Client: What is the target, and where does the binder sit?

Consultant: It is an SPF27 family protein from Alkalimarinus, possibly a single domain. The binder, a nanobody, sits on a helical surface combining acidic and hydrophobic patches. Structures are modelled, and every verdict on binding is computed rather than measured.

Client: Here is the target: MTTLHDELKSVSDAIKQQRDEINLQLHLAKGEVKDDLEDLEEKWRQLMDKMSEISQEAESAGRDILESAKELGTQIKEGYERIKAKI

And the starting nanobody, numbered sequentially rather than by an antibody scheme: QVQLAESGGGLVQPGGSLRLSCSASGGTDDIIYMGWYRQAPGKQRELVASIRSRRSPKTNYADSVKGRFTISRDNVEKRVYLEMNNLKPEDTAVYYCNAWGLFRDYWGQGTQVTVSS

Here is the predicted structure of the unmutated complex.
Amino acid sequence: MTTLHDELKSVSDAIKQQRDEINLQLHLAKGEVKDDLEDLEEKWRQLMDKMSEISQEAESAGRDILESAKELGTQIKEGYERIKAKI
Amino acid sequence: QVQLAESGGGLVQPGGSLRLSCSASGGTDDIIYMGWYRQAPGKQRELVASIRSRRSPKTNYADSVKGRFTISRDNVEKRVYLEMNNLKPEDTAVYYCNAWGLFRDYWGQGTQVTVSS
Repeated sequence: MTTLHDELKSVSDAIKQQRDEINLQLHLAKGEVKDDLEDLEEKWRQLMDKMSEISQEAESAGRDILESAKELGTQIKEGYERIKAKI
Repeated sequence: QVQLAESGGGLVQPGGSLRLSCSASGGTDDIIYMGWYRQAPGKQRELVASIRSRRSPKTNYADSVKGRFTISRDNVEKRVYLEMNNLKPEDTAVYYCNAWGLFRDYWGQGTQVTVSS
């Protein structure tokens, strides 16, 4: 029951660490980078919504939510790596 | 820090209309979306409508208000408006202005909307 939530939480915790690191360097961000950060923040909110959904769903639907969340997490991680290269 | 001030709530009969207003002050540069949430007694706070603030407008609406509510923005005055038409008793709630920023949210104090005959 809680295993899928724990897996998703693990994904989100790793991304949160990257997010917090970028936040510390936000003063270095310029206009184009700021738009990229806003797009990634929208994706982060989607990931948090999936966290809420997975705790409300049955096992099979929860697995689909988790797989979607892992894909979204990969997109966010890659986005942060591109931003770090620009700042 | 961003501070939000709501106005425009009140008592209205079913089928009536209200216009809510919210102004943002302070460091508003990091706001991505502004909008409205509502909370009825005994229920969870829910999104009503949101609009992207700094870039081209992009709106979101709860299904329950689509076609009846319209969100709009005034970037010069740093305000958002919610036009609420064809109000129903189910719309009765405290409506909170929200600003969704980079890495944090900001909330207003709330304004009561009551739809009752």

In which direction do its mutations R54Y, G101L and F103L push predicted binding?

Consultant: Downward, with no reliable pose. In the starting design, which remains the incumbent, CDR2's Arg54 pairs with target Asp35 and Glu38, while CDR3's Phe103 rests against target Arg19, Asn23 and Leu26. Losing that charge and ring may hurt, as may adding bulk at 101.

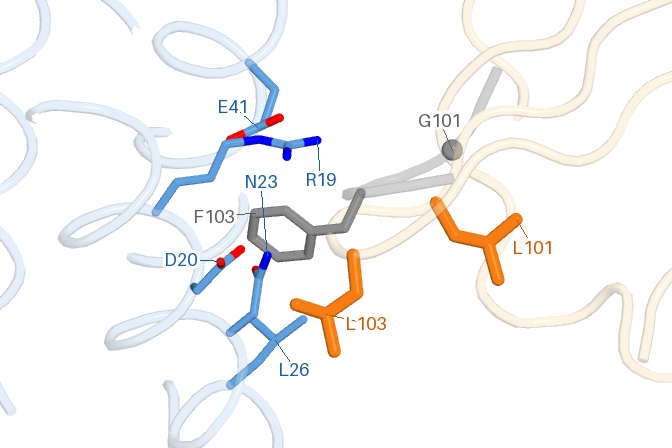
F103L and G101L near target Arg19, Leu26 and Glu41, with old side chains gray, new ones orange and target residues blue. Here and below, any dashes link polar atoms that lie close in one sampled model; the text counts only contacts that most of the models share.

Client: Can I32F, P57I and D105E be regarded as beneficial?

Consultant: Yes, they are predicted to help and are carried forward. In CDR1, Phe32 meets target Glu38 and Glu41 as isoleucine did, perhaps covering their carbon stems better. Position 57 still has no steady contact, and 105 loses its salt bridge to target Arg45. Binder Tyr33 now touches that arginine, and framework Tyr37 hydrogen-bonds to target Asp49. No single mutation can be credited.

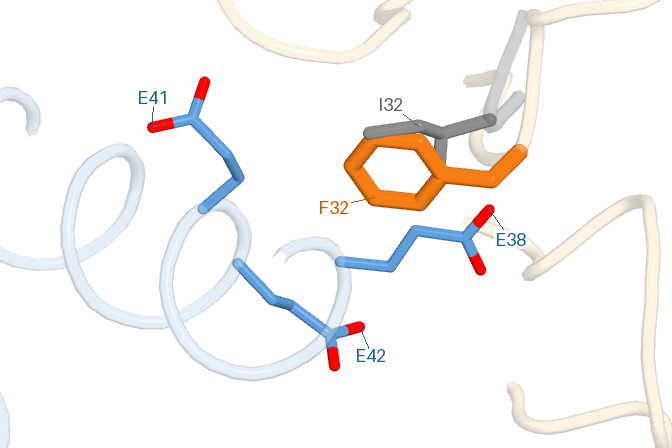
I32F beside target Glu38, Glu41 and Glu42.

Client: Does the R54L, G101R, F103D variant gain or lose affinity?

Consultant: It loses much of its predicted affinity and has no dependable pose. Binder Arg54 can no longer pair with target Glu38, and aspartate probably suits the hydrophobic Ile22 and Leu26 of the target far less than Phe103 does.

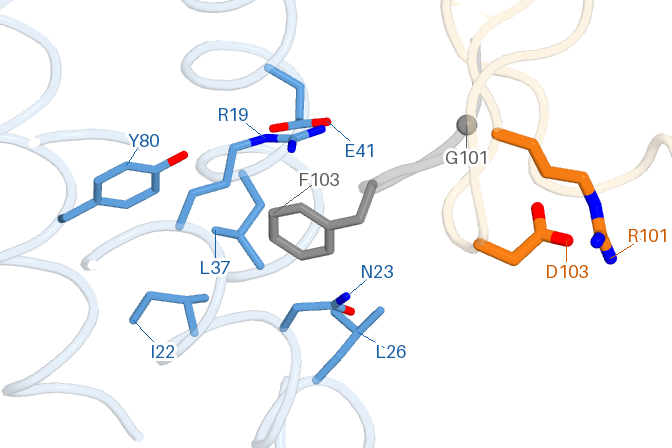
F103D and G101R overlaid on the earlier pose, near target Ile22, Leu26 and Glu41.

Client: Would Y33R, L102D and F103Y be worth keeping?

Consultant: No, predicted binding declines sharply, and placement is uncertain. Binder Leu102 nestles against target Leu26, Lys34, Leu37 and Glu38, where aspartate would bring charge to two leucines. Binder Arg33 might also repel target Arg45.

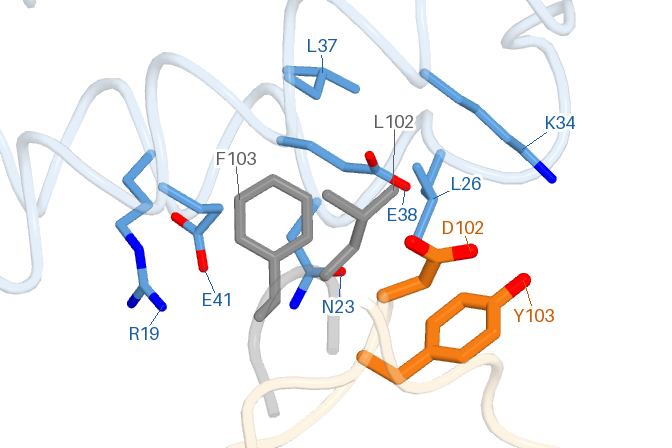
F103Y and L102D overlaid on the earlier pose, near target Leu26, Leu37 and Glu38.

Client: Does the R55V, L102G, F103A variant bind more tightly than the incumbent?

Consultant: No, modelled binding is far weaker, without a trustworthy pose. Valine cannot reproduce binder Arg55's salt bridges to target Asp35, Glu38 and Asp39, and glycine and alanine presumably leave the patch around target Leu26 uncovered.

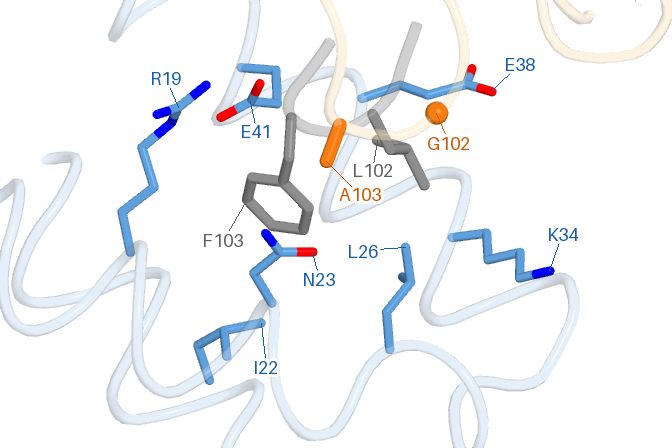
F103A and L102G overlaid on the earlier pose, near target Ile22, Leu26 and Lys34.

Client: What is the expected outcome of W100G and G101E?

Consultant: Likely improved, giving a new incumbent. In CDR3, Trp100 hydrogen-bonded to target Glu41 and leaned on target Trp44 and Arg45, whereas glycine makes no lasting contact. Position 101 only grazes Glu41 before and after. The contacts don't explain the gain.

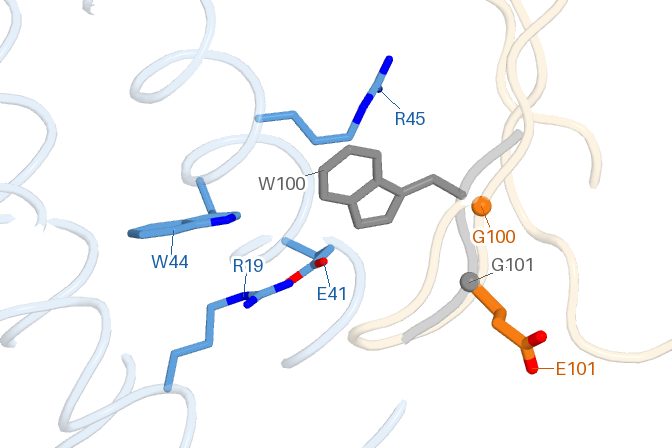
W100G and G101E near target Glu41, Trp44 and Arg45.

Client: Which way do Y33Q, R55K and F103Q push binding?

Consultant: Downward, the predictions say. Binder Gln33 only brushes target Arg45, which tyrosine hydrogen-bonded. Lys55 keeps the salt bridge to target Asp35 but not those to Glu38 and Asp39, suggesting arginine's broad head matters beyond its charge. Gln103 gains a hydrogen bond to target Asn23's backbone but lets go of Arg19, Ile22 and Glu41.

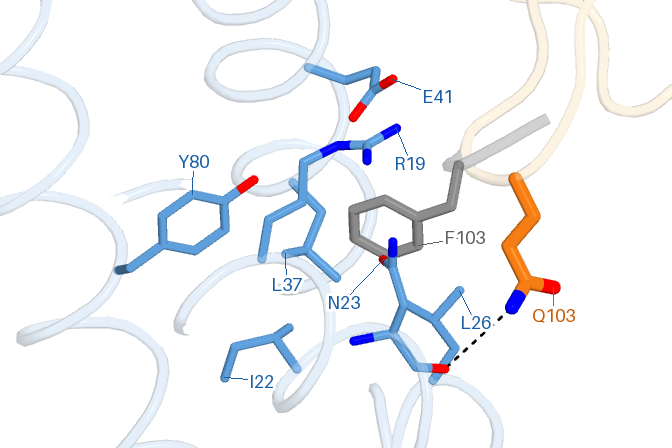
F103Q near target Ile22, Asn23 and Leu26.

Client: Are F32H, R54K and L102K beneficial?

Consultant: No, they are predicted to be very detrimental, and no pose is convincing. Lysine at 102 would put charge against the target's leucines and near its Lys34. The binder also trades away Phe32's nonpolar ring and Arg54, both partners of target Glu38, so the blame may be shared.

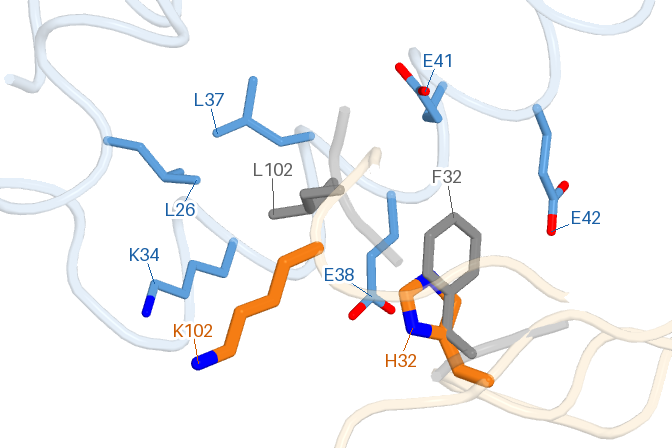
L102K and F32H overlaid on the earlier pose, near target Lys34, Leu37 and Glu38.

Client: Tell me whether F32I, Y33F and I57P gain or lose affinity.

Consultant: They lose predicted affinity. Binder Ile32 keeps target Glu38 but no longer reaches Glu41. Phe33 still lies against target Arg45 but lacks tyrosine's hydrogen-bonding hydroxyl. Position 57 stays out of steady contact, while binder Phe103 slips off target Ile22.

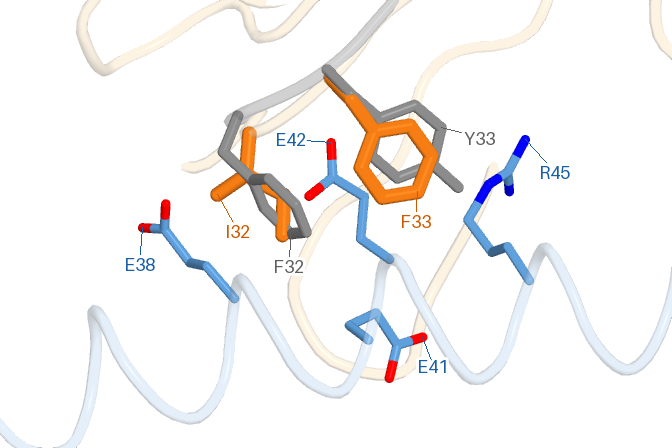
F32I and Y33F near target Glu38, Glu41 and Arg45.

Client: If Y33L, K58M and L102R were adopted, would they be worth keeping?

Consultant: No, computed binding falls steeply, with no reliable placement. Methionine forfeits binder Lys58's salt bridge to target Glu42, leucine cannot hydrogen-bond to target Arg45, and 102 again brings charge to a largely hydrophobic spot.

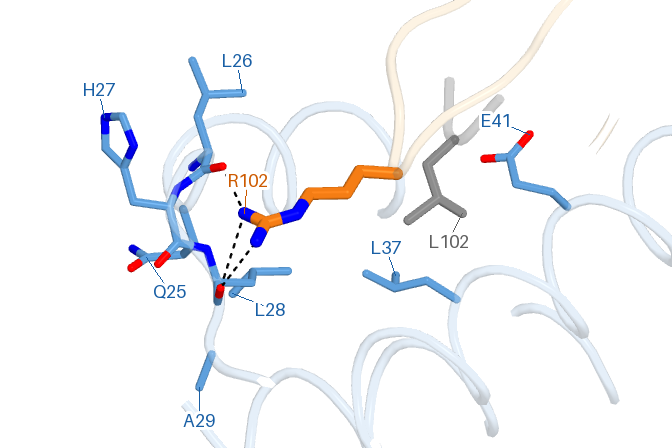
L102R near target Leu26, Leu37 and Glu41.

Client: Does the Y33W, L102F variant bind more tightly?

Consultant: No, it is predicted to bind more weakly. Binder Phe102 touches the same four target residues as leucine, and Trp33 meets target Arg45 without the hydrogen bond. Target Glu38 swaps binder Arg55 for Arg52, and framework hydrogen bonds to target Ser52 and Gln56 vanish. The larger rings may shift the nanobody's seating.

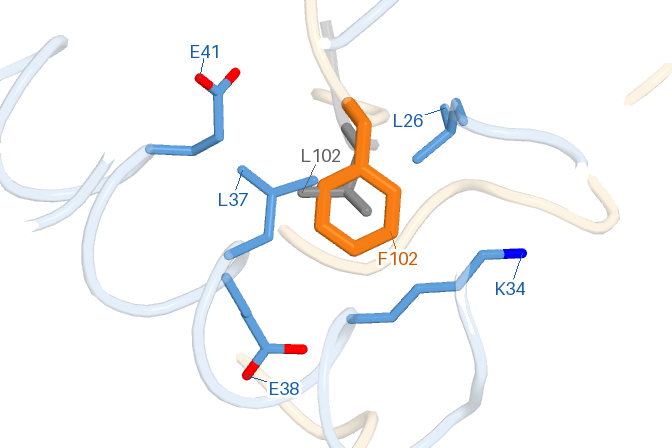
L102F near target Leu26, Lys34 and Leu37.

Client: Report the expected outcome of Y33I, L102I and F103M.

Consultant: Likely improved, and this step supplies the next incumbent. Binder Ile33 gives up the hydrogen bond but touches target Glu42 as well as Arg45. Ile102 and Met103 preserve their predecessors' contacts, consistent with hydrophobic character mattering more than exact identity. Binder Arg52 adds a salt bridge to target Glu38.

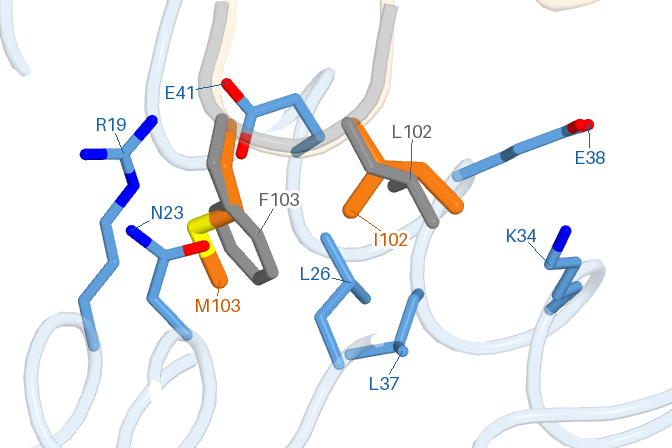
F103M and L102I near target Arg19, Leu26 and Leu37.

Client: Where do F32W, I33N and R52K send predicted binding?

Consultant: Far downward, leaving the pose unresolved. Binder Arg52 bridges target Glu38, Asp39 and Glu42, a spread lysine may not manage. Tryptophan could crowd Phe32's place, and asparagine offers less nonpolar surface than Ile33.

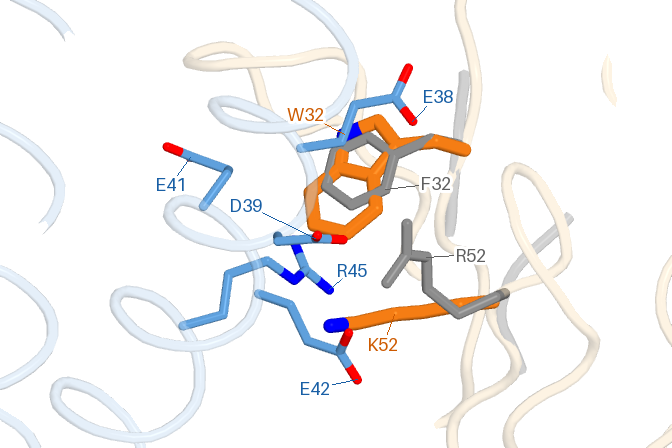
R52K and F32W overlaid on the earlier pose, near target Glu38, Asp39 and Glu42.

Client: Can A99S and M103A be considered beneficial?

Consultant: No, they are expected to be strongly detrimental, with no credible pose. Binder Ala99 hardly reaches target Arg45, whereas Met103 covers target Arg19, Ile22, Asn23 and Leu26. Truncating it is the likelier cause, though serine could disturb the loop.

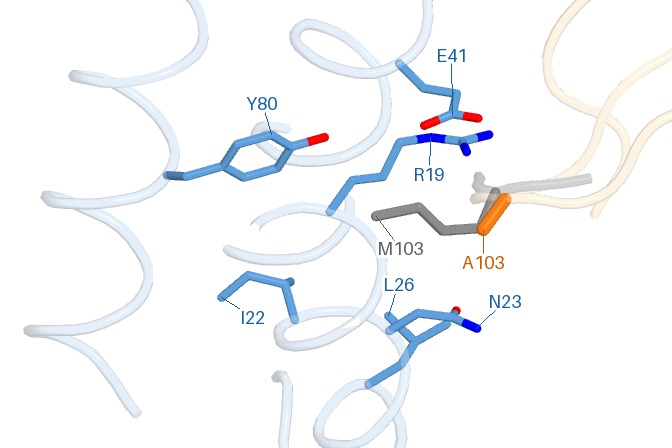
M103A near target Arg19, Ile22 and Leu26.

Client: Does the F32I, M103F variant gain or lose affinity?

Consultant: It suffers a large predicted loss, although both positions keep their target partners. Binder Arg52's bridge to target Glu38 disappears, as does framework Gln44's hydrogen bond to target Gln56. The contacts hardly account for so big a drop.

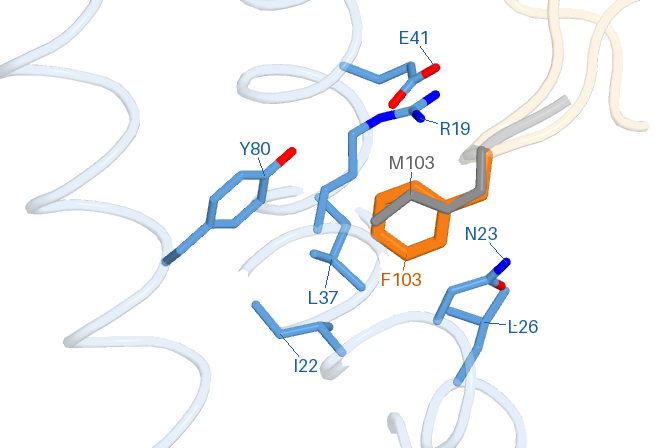
M103F near target Ile22, Asn23 and Leu26.

Client: Would I33V, S53L and M103F be worth keeping?

Consultant: Yes, predicted binding improves, and they are kept. Binder Phe103 retains methionine's contacts and adds target Tyr80. Val33 holds target Arg45 but releases Glu42, position 53 still makes no steady contact, and binder Arg52 loses target Glu38. Since M103F appears here too, the previous step's drop more plausibly reflects F32I.

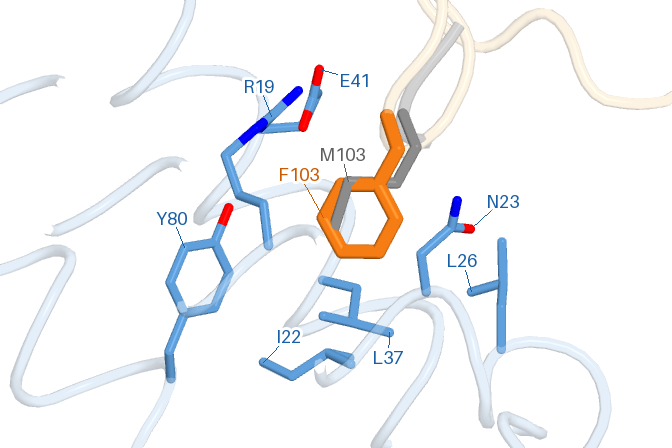
M103F near target Ile22, Leu26 and Tyr80.

Client: Which design is best overall?

Consultant: This latest one, predicted to bind far better than the start, with a confidently modelled interface: QVQLAESGGGLVQPGGSLRLSCSASGGTDDIFVMGWYRQAPGKQRELVASIRLRRSIKTNYADSVKGRFTISRDNVEKRVYLEMNNLKPEDTAVYYCNAGEIFREYWGQGTQVTVSS

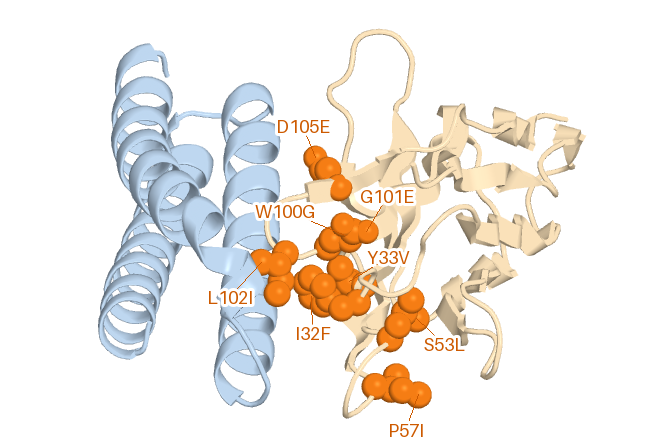
The final complex, target pale blue and binder pale orange, with side chains that differ from the start as orange spheres.

Client: What does this target want from a binder?

Consultant: The predictions favor hydrophobic side chains at CDR3 positions 102 and 103, around target Leu26: isoleucine or leucine at the first, phenylalanine or methionine at the second. They favor binder Arg52, Arg54, Arg55 and Lys58 facing target Asp35, Glu38, Asp39 and Glu42. In CDR1, they favor Phe32 over target Glu38 and Glu41, and a compact valine or isoleucine at 33 against target Arg45. That arginine also pairs with binder Glu105 in the final design, while framework contacts extend to target Asp49, Ser52 and Gln56.

They argue against charged or tiny residues at 102 and 103, replacing those CDR2 arginines even with lysine, and returning 32 to isoleucine. Because mutations always came in groups, each preference is an inference.